# An antibody interface with a YheE family protein

The target was a small YheE family protein from Bacillales, or possibly one domain of it. Its site spanned strands, loops and a helical face.

Target sequence: MMTHFTYQPFLSKQTRRREYRISFFYKGQLYNGIYHYDGQIDWDERPDEADIKKLTTQVHEFMLFHVYDA

Starting antibody Fv: VH: QVQLQQSGAELVKPGASVKLSCKASGYEFDISVMHWVKQRPGQGLEWIGEIDPEDGDTNYNQIFEGKATLTVDKSSTTAYLQLSSLTSEDSAVYYCARSFGALGFLHYWGQGTSVTVSS VL: DIVMTQSPSSLTVTAGEKVTMTCKSSQSLLDKKTGLNRLTWYQQIPGQPPKLLIYWDDQRKSGVPDRFTGSGSGTDFTLTISSVQAEDLAVYYCQNSYNGTITFGVGTKLELK

This is the structural model for those sequences.
Amino acid sequence: MMTHFTYQPFLSKQTRRREYRISFFYKGQLYNGIYHYDGQIDWDERPDEADIKKLTTQVHEFMLFHVYDA
Amino acid sequence: QVQLQQSGAELVKPGASVKLSCKASGYEFDISVMHWVKQRPGQGLEWIGEIDPEDGDTNYNQIFEGKATLTVDKSSTTAYLQLSSLTSEDSAVYYCARSFGALGFLHYWGQGTSVTVSS
Amino acid sequence: DIVMTQSPSSLTVTAGEKVTMTCKSSQSLLDKKTGLNRLTWYQQIPGQPPKLLIYWDDQRKSGVPDRFTGSGSGTDFTLTISSVQAEDLAVYYCQNSYNGTITFGVGTKLELK
């Protein structure tokens, strides 16, 4: 389960859309990245391949719940 | 609560144009791409295109280019679908539907607007 | 454009039966950056607009019953209903959203005997 999830909006110069700087802890590790307008995540440090689907899915569900479906 | 309220049924003559509306409420209009989908009676779904309300940028299914025009009015949080040069092939129910951002899955749908083209 | 092929075109089953329907894309829908398939399932009950069931091939939308399960492998996707109920009678559509163009399958109609 993700803890301390934060998301900070910014206007992307590349896409000219609102995108989000995200940060959270998962199993004691800190993750950072950019959540893009099309739902892609650019991770500051790419997670293990075994975890990347799970982390991406949990971030998207957080964004759906708190940003898009709020 | 998110709502997409579409305009009422249209009975129109061949060769005319019609403009359908989709009023969005319950969310920030600019945050999500609006899509339009056609469904002829007893048939499947055809994607018409999408419009980003932030800047009015559109992306059309090729088969609807020249037929469909998508616009938005930010001040009234309303999306529009204009259909030109109507024929019987345009008789269908037309849905507006909202994706989250540009994710491309259609989370909320309007109730649909029936367009009937008759001589 | 990516062609979405659904099969079968219709299914007739008894209430309580397990149902599986398939959707095949002409190209992989796998987003390698995320490991997610950009494949969506919709349910359309007669006389109603379509309703989102499952996004990214296996993620149930909130409020969708557990009996609905999606799975897939890039080009081959299935929707399974573990025990069909009367309210599940509908047409089911798959949809791709890869590369900014949206295409739908032609649908699978689910009927009761």
């Amino acid at each position: 389960m993700m803890t301390h999830f934060t998301y900070q909006p910014f206007l992307s110069k590349q896409t000219r859309r609102r995108e989000y700087r995200i940060s959270f802890f998962y199993k004691g590790q800190l993750y950072n990245g950019i959540y893009h307008y099309d739902g892609q995540i650019d991770w500051d440090e790419r997670p293990d391949e075994a975890d990347i689907k799970k982390l991406t899915t949990q971030v998207h569900e957080f964004m759906l719940f708190h940003v898009y479906d709020a | 609560q998110v709502q997409l309220q579409q305009s009422g049924a249209e009975l129109v003559k061949p060769g005319a144009s019609v403009k359908l509306s989709c009023k969005a409420s319950g969310y920030e209009f600019d945050i999500s791409v609006m899509h339009w989908v056609k469904q002829r009676p007893g048939q499947g779904l055809e994607w018409i295109g999408e419009i980003d309300p932030e800047d009015g940028d559109t992306n059309y299914n090729q088969i609807f280019e020249g037929k469909a025009t998508l616009t938005v009015d930010k001040s009234s949080t309303t999306a529009y679908l204009q259909l030109s040069s109507l024929t019987s092939e345009d008789s269908a129910v037309y849905y507006c539907a909202r994706s989250f951002g540009a994710l491309g899955f259609l989370h909320y749908w309007g109730q649909g607007t029936s367009v009937t083209v008759s001589s | 454009d990516i062609v979405m092929t659904q099969s079968p075109s219709s299914l007739t089953v008894t209430a309580g039966e397990k149902v599986t329907m398939t959707c095949k894309s002409s190209q992989s829908l796998l987003d390698k950056k995320t490991g997610l398939n950009r494949l969506t399932w919709y349910q359309q009950i007669p006389g109603q607009p379509p309703k989102l069931l499952i996004y990214w091939d296996d993620q149930r939308k909130s409020g969708v019953p557990d009996r609905f399960t999606g799975s897939g492998s890039g080009t081959d996707f299935t929707l399974t209903i573990s025990s069909v109920q009367a309210e599940d009678l509908a047409v089911y559509y798959c949809q791709n959203s890869y590369n900014g163009t949206i295409t739908f399958g032609v649908g699978t109609k689910l009927e009761l005997k």

Numbering runs sequentially along each chain. H: and L: mark the antibody's heavy and light chains, and unprefixed residues belong to the target. No experiments were involved; all structures and binding effects were computational predictions. Each variant was built on the best design so far, the current lead, and its swaps were kept only if it took over.

## The heavy-chain loops and their surroundings

H:Asp52Asn and H:Phe100Ala were evaluated together, and this variant was predicted to bind more strongly than the start, becoming the current lead. H:Asn52 kept the hydrogen bond to Tyr37 and gave up the salt bridge to Arg17, which H:Glu54 and H:Asp57 took up. H:Ala100 no longer reached Leu64 but still packed against Tyr68. Either swap could have supplied the gain.

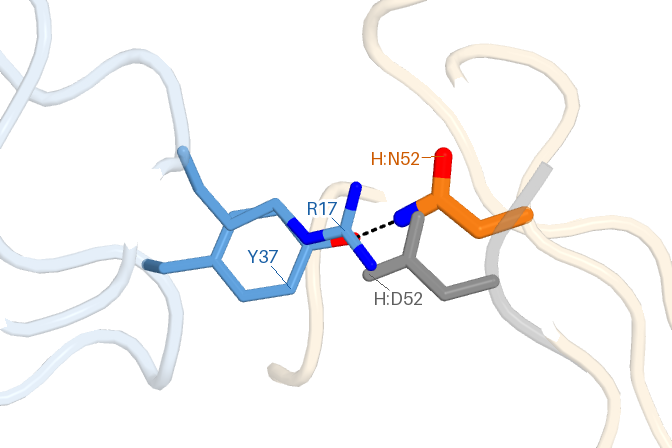
H:Asp52Asn beside Arg17 and Tyr37, with the old side chain gray, the new one orange and target residues blue. In every panel, a dashed line is a polar contact in that particular model; the description keeps to bonds found in a majority of the models.

Given H:Glu54Ala and H:Gly101Phe, the antibody was expected to bind worse. Alanine could not keep the salt bridge to Arg17. The new ring in CDR-H3 packed against Tyr37, which glycine had only grazed, but the pose shifted and H:Asn52 lost its hydrogen bond there.

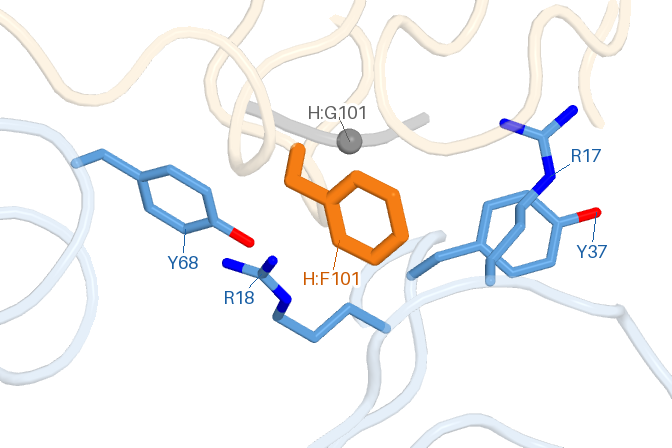
H:Gly101Phe with Arg17, Arg18, Tyr37 and Tyr68.

For H:Leu103Lys with L:Tyr55Asn, predicted binding deteriorated sharply. The leucine had rested on Asp38, and the framework tyrosine had lain near His60, Glu61 and Leu64. The variant could not be placed reliably, so its contacts offered no explanation.

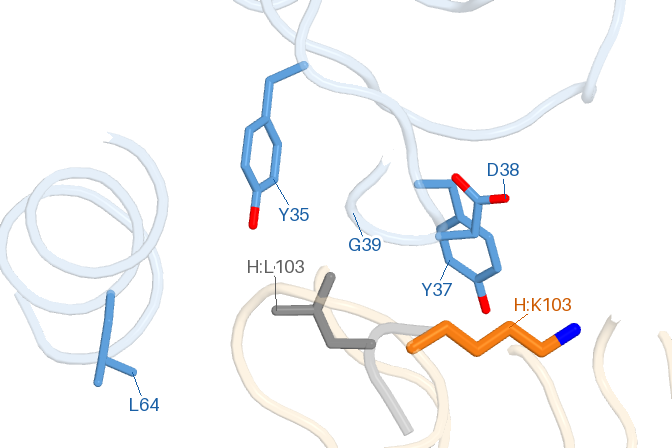
H:Leu103Lys with Tyr37, Asp38, Gly39 and Leu64.

H:Ala100Gly plus H:Phe105His was a computed loss for binding. Glycine retained little of the contact with Tyr68, while histidine exchanged packing on Leu64 for a hydrogen bond to His60. Giving up nonpolar surface in CDR-H3 may have cost more than that bond returned.

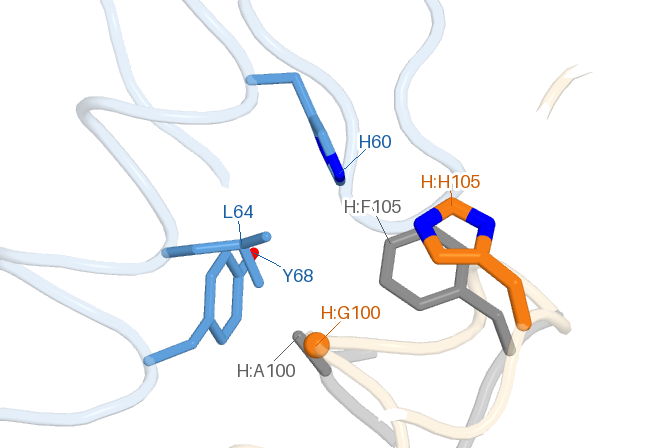
H:Ala100Gly and H:Phe105His with His60, Leu64 and Tyr68.

With H:Gly101Lys and L:Ser62Gly adopted, the target was predicted to be held far more weakly. Lysine reached the Arg18 backbone and packed against Tyr37 and Tyr68, but H:Leu103 left Asp38 and L:Thr34 left Gln40. L:62 made no lasting contact in either form, so suspicion fell on the long, charged side chain at H:101.

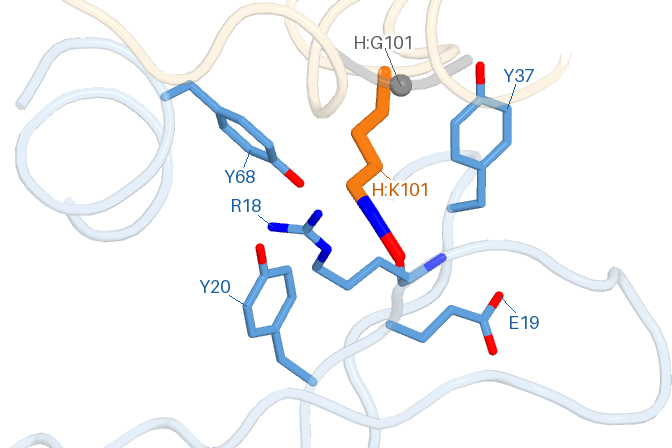
H:Gly101Lys with Arg18, Tyr37 and Tyr68.

H:Phe105Gly and L:Ser62Met were evaluated next, and modelled binding was much weaker than the current lead's. Removing the ring removed its packing on Leu64, and the methionine stayed clear of the target. The pose moved, suggesting that the ring had helped seat the antibody against the helix.

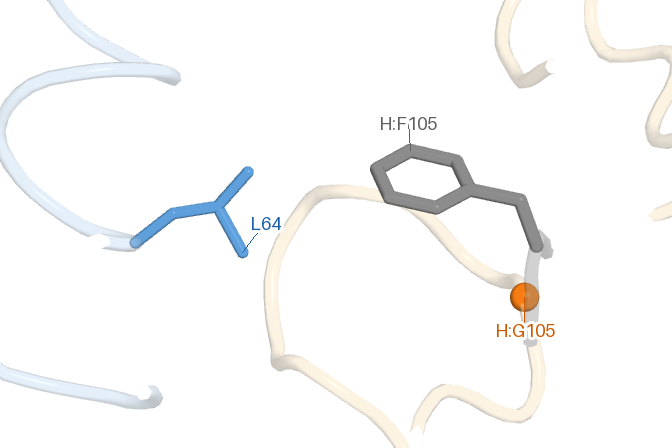
H:Phe105Gly with Leu64.

Given H:Asp55Glu and H:Leu103Met, the antibody was expected to bind worse. Glutamate kept the negative charge but lost the Arg17 salt bridge, a reminder that reach matters as well as charge. Methionine traded Asp38 for Tyr35, Gly39 and Tyr68.

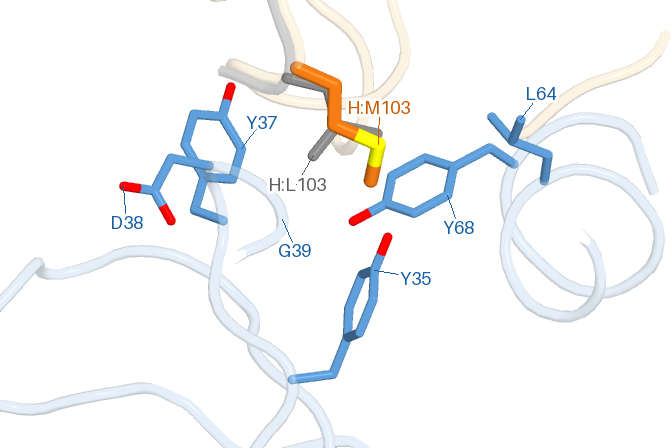
H:Leu103Met with Tyr35, Asp38, Gly39 and Tyr68.

## CDR-L1 and the rest of the paratope

For L:Lys33Asn, L:Thr34Asn and L:Arg38Lys, predicted binding improved greatly, and this variant became the current lead. Where lysine had simply leaned on Gln40, L:Asn33 hydrogen-bonded to both Gln40 and Arg46. A neutral amide, able to donate and accept, plausibly suited this polar patch. L:Asn34 and L:Lys38 made only glancing contact, the latter losing a bond to the Asp38 backbone, though no swap was tested alone. H:Phe105 meanwhile moved from Leu64 to His60.

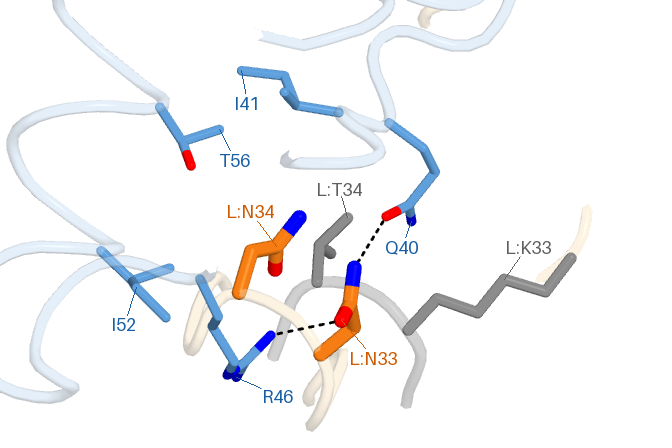
L:Lys33Asn and L:Thr34Asn with Gln40, Ile41, Arg46 and Thr56.

H:Val33Asn plus L:Asp58Leu was roughly neutral for computed binding, so the current lead stayed. The asparagine added hydrogen bonds to Tyr37 while keeping valine's packing, but H:Asn52 lost its own bond there, and leucine abandoned the Lys53 salt bridge. Gains and losses may have cancelled.

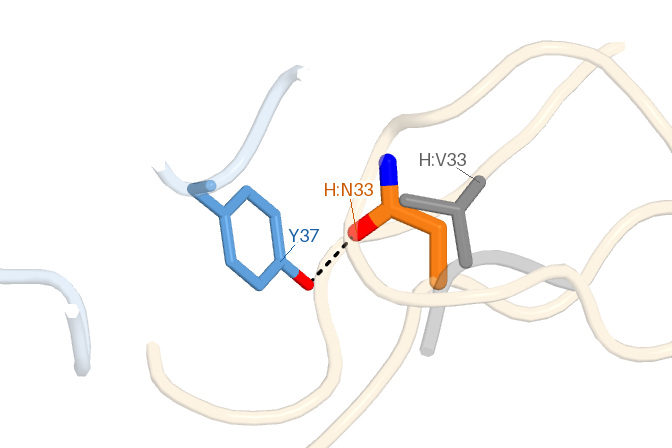
H:Val33Asn with Tyr37.

With H:Leu103Val and L:Gly35Leu adopted, the target was predicted to be held more tightly, making this the current lead. The shorter valine sat against Asp38 instead of His60. L:Leu35 packed on Glu49 and Ile52, covering surface that glycine could not reach. L:Asn33 also exchanged Gln40 for hydrogen bonds to Asp42 and the Ile41 backbone. Better fit at either position could explain the gain.

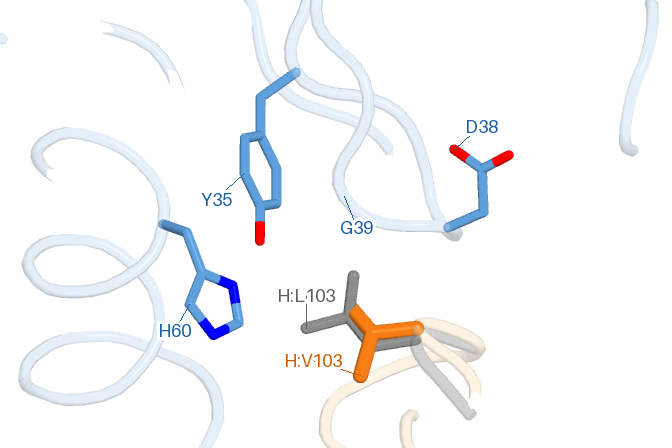
H:Leu103Val with Tyr35, Asp38, Gly39 and His60.

H:Gly26Asn and H:Ala100Leu were evaluated together, and modelled binding was weaker. H:26 lost its faint contact with Asp69 and Ala70. Leucine reached Leu64 as well as Tyr68, but H:Ile31 and H:Val33 lost contacts with Tyr37. Alongside the earlier phenylalanine and glycine, this suggested that alanine was about the size H:100 could use.

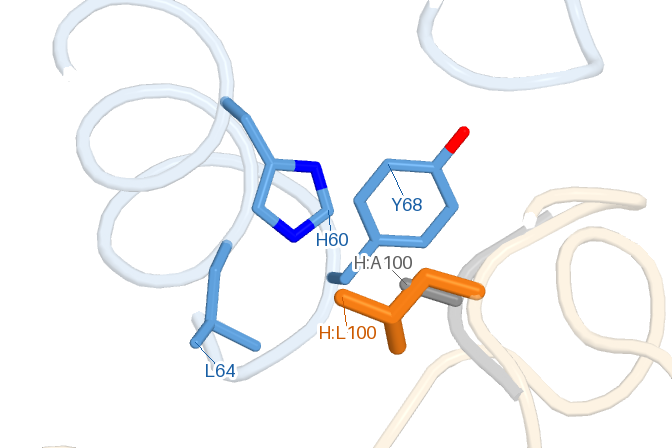
H:Ala100Leu with His60, Leu64 and Tyr68.

Given H:Phe105Gln and L:Asp58Asn, the antibody was expected to bind worse. Glutamine replaced ring packing on His60 with a hydrogen bond, and the neutral asparagine lost the Lys53 salt bridge. That bridge had disappeared before without a net penalty, so the missing ring seemed the likelier cause.

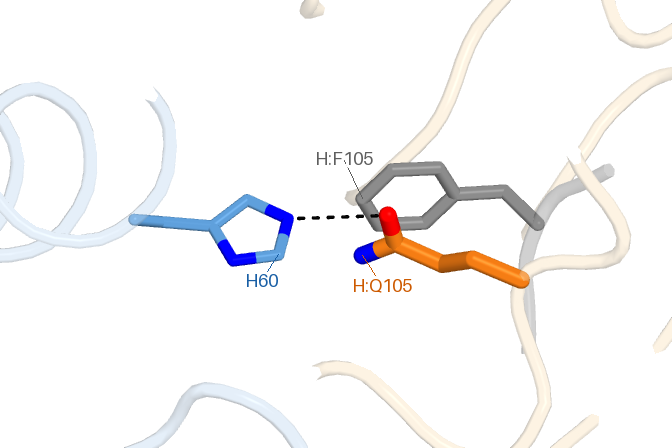
H:Phe105Gln with His60.

For H:Val103Leu with L:Asn33Glu, predicted binding deteriorated. Leucine touched more of the target, adding Gly39 and His60. Glutamate, however, lost the bonds to Ile41 and Asp42 and brought its negative charge close to Asp42. Repulsion probably contributed, although the restored leucine may have too.

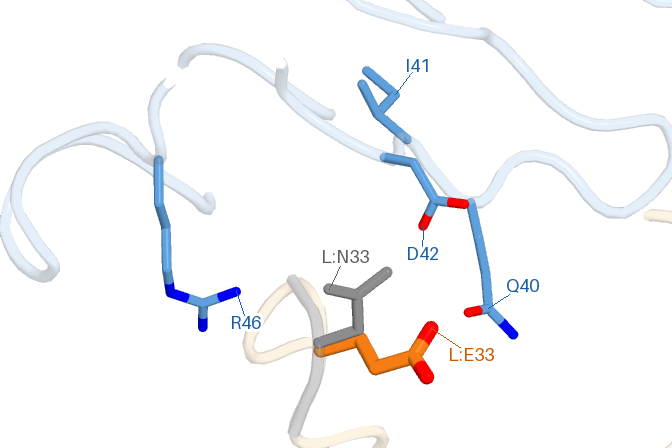
L:Asn33Glu with Gln40, Ile41, Asp42 and Arg46.

## Aromatic contacts and the edges of the site

H:Tyr27Ile plus H:Asn52Phe was about neutral for computed binding and was not kept. H:27 only brushed the target's C-terminal end, before and after. Phenylalanine packed against Arg17 and Tyr37, apparently making up for asparagine's hydrogen bond.

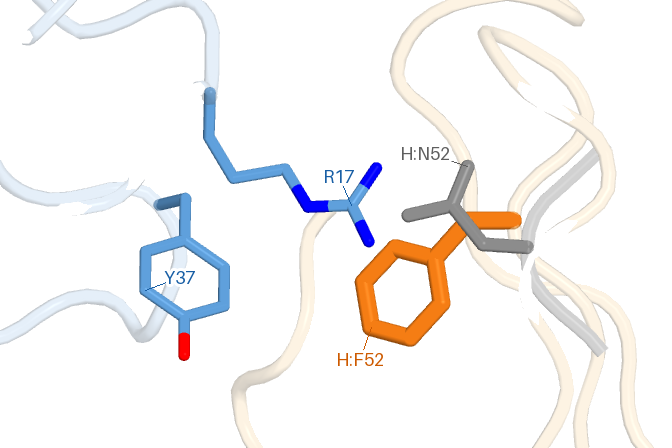
H:Asn52Phe with Arg17 and Tyr37.

With H:Tyr27Glu and L:Tyr55Val adopted, the target was predicted to be held far more weakly, and no trustworthy pose emerged. L:Tyr55 had packed on Thr57 and His60 and hydrogen-bonded to Glu61, a combination valine cannot offer. Both variants lacking this tyrosine fared alike, which implicated it, though a new acid near Asp69 could also have hurt.

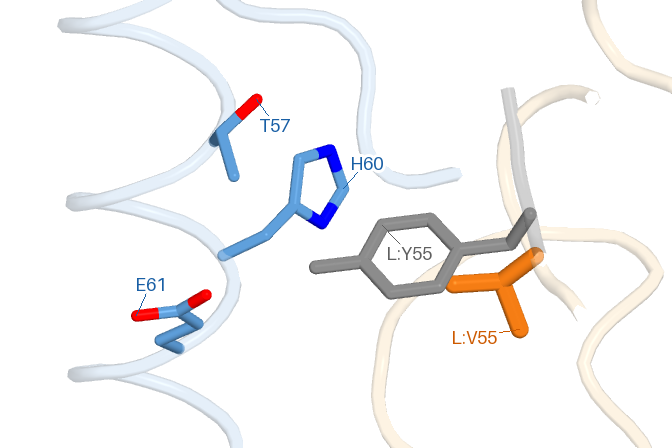
L:Tyr55Val with Thr57, His60 and Glu61.

H:Ala102Leu and L:Trp56Thr were evaluated together, and modelled binding was much weaker. Alanine had packed on Tyr37 and paired with it backbone to backbone; leucine lay against His60 and Leu64 instead. Threonine kept none of tryptophan's contacts with Lys53, Thr56, Thr57 and His60. Either loss could have been decisive.

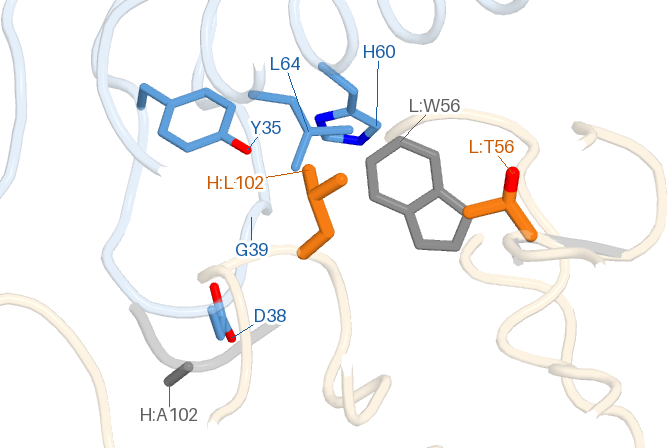
H:Ala102Leu and L:Trp56Thr with Asp38, His60 and Leu64, the old binder laid onto the new pose.

Given H:Tyr27Phe and H:Tyr108Thr, the antibody was expected to bind about the same, leaving the current lead in place. H:27 remained marginal. Threonine lost tyrosine's packing and hydrogen bond with Asp69, but neighbouring H:His107 bonded there, perhaps compensating.

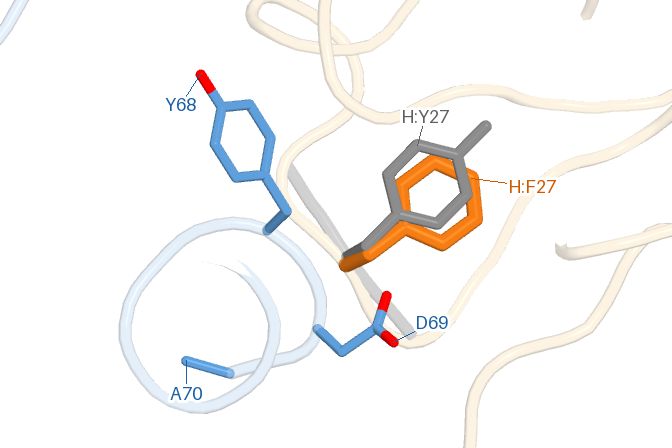
H:Tyr27Phe with Tyr68, Asp69 and Ala70.

For H:Asp55Arg, H:Gly101Leu and L:Asn33Asp, predicted binding deteriorated sharply. Arginine replaced the Arg17 salt bridge with a positive charge close to Arg16 and Arg17. Leucine packed on Tyr35, Tyr37 and Tyr68, yet H:Val103 left Asp38. Aspartate, lacking asparagine's donor group, lost Ile41 and Asp42. Each was a plausible liability.

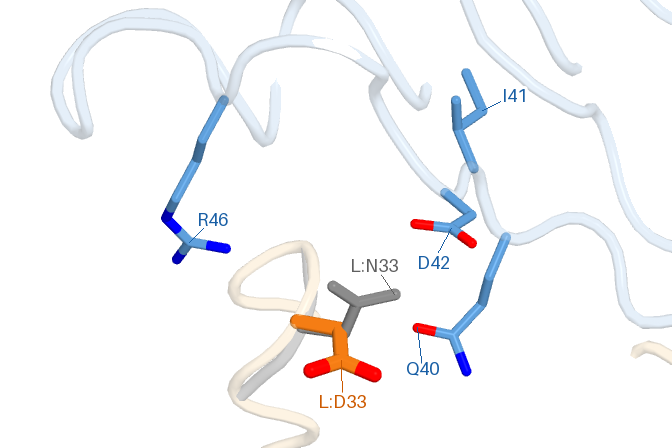
L:Asn33Asp with Gln40, Ile41, Asp42 and Arg46.

## The interface as a whole

The best design carried H:Asp52Asn, H:Phe100Ala, H:Leu103Val, L:Lys33Asn, L:Thr34Asn, L:Gly35Leu and L:Arg38Lys. It was predicted to bind far better than the start, with a confidently modelled interface.

Final sequence: VH: QVQLQQSGAELVKPGASVKLSCKASGYEFDISVMHWVKQRPGQGLEWIGEINPEDGDTNYNQIFEGKATLTVDKSSTTAYLQLSSLTSEDSAVYYCARSAGAVGFLHYWGQGTSVTVSS VL: DIVMTQSPSSLTVTAGEKVTMTCKSSQSLLDKNNLLNKLTWYQQIPGQPPKLLIYWDDQRKSGVPDRFTGSGSGTDFTLTISSVQAEDLAVYYCQNSYNGTITFGVGTKLELK

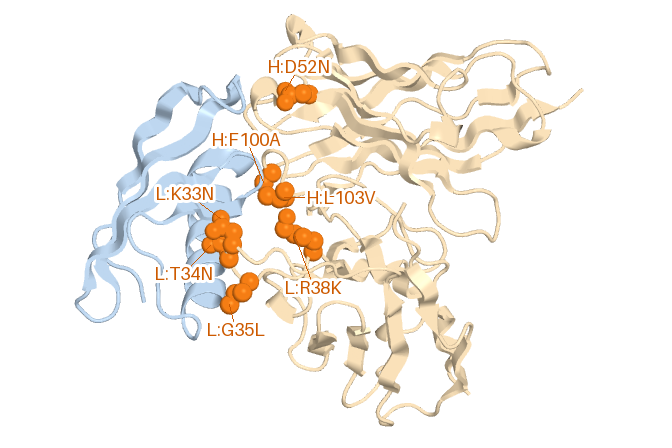
The final complex, with the target pale blue, the binder pale orange and side chains that differ from the start as orange spheres.

Because swaps always came in groups, preferences at single positions remained inferences. Around Tyr37, Asp38 and Tyr68, the predictions favored a compact CDR-H3: alanine at H:100 and H:102, glycine at H:101 and valine at H:103. Against the helix they favored the aromatic rings of H:Phe105, L:Tyr55 and L:Trp56, all meeting His60.

Arg17 was best served by short acids, H:Asp55 and H:Asp57. The patch around Ile41, Asp42 and Arg46 suited neutral hydrogen bonding from L:Asn33, with L:Asn34 alongside and nonpolar L:Leu35 covering Ile52. H:27, H:52 and H:108 appeared more forgiving.

The predictions argued against bulk at H:101, an acid at L:33, a positive charge at H:55, and trading the helix-facing rings for smaller or polar side chains. Extra contacts were no reliable guide when they came at the expense of existing ones.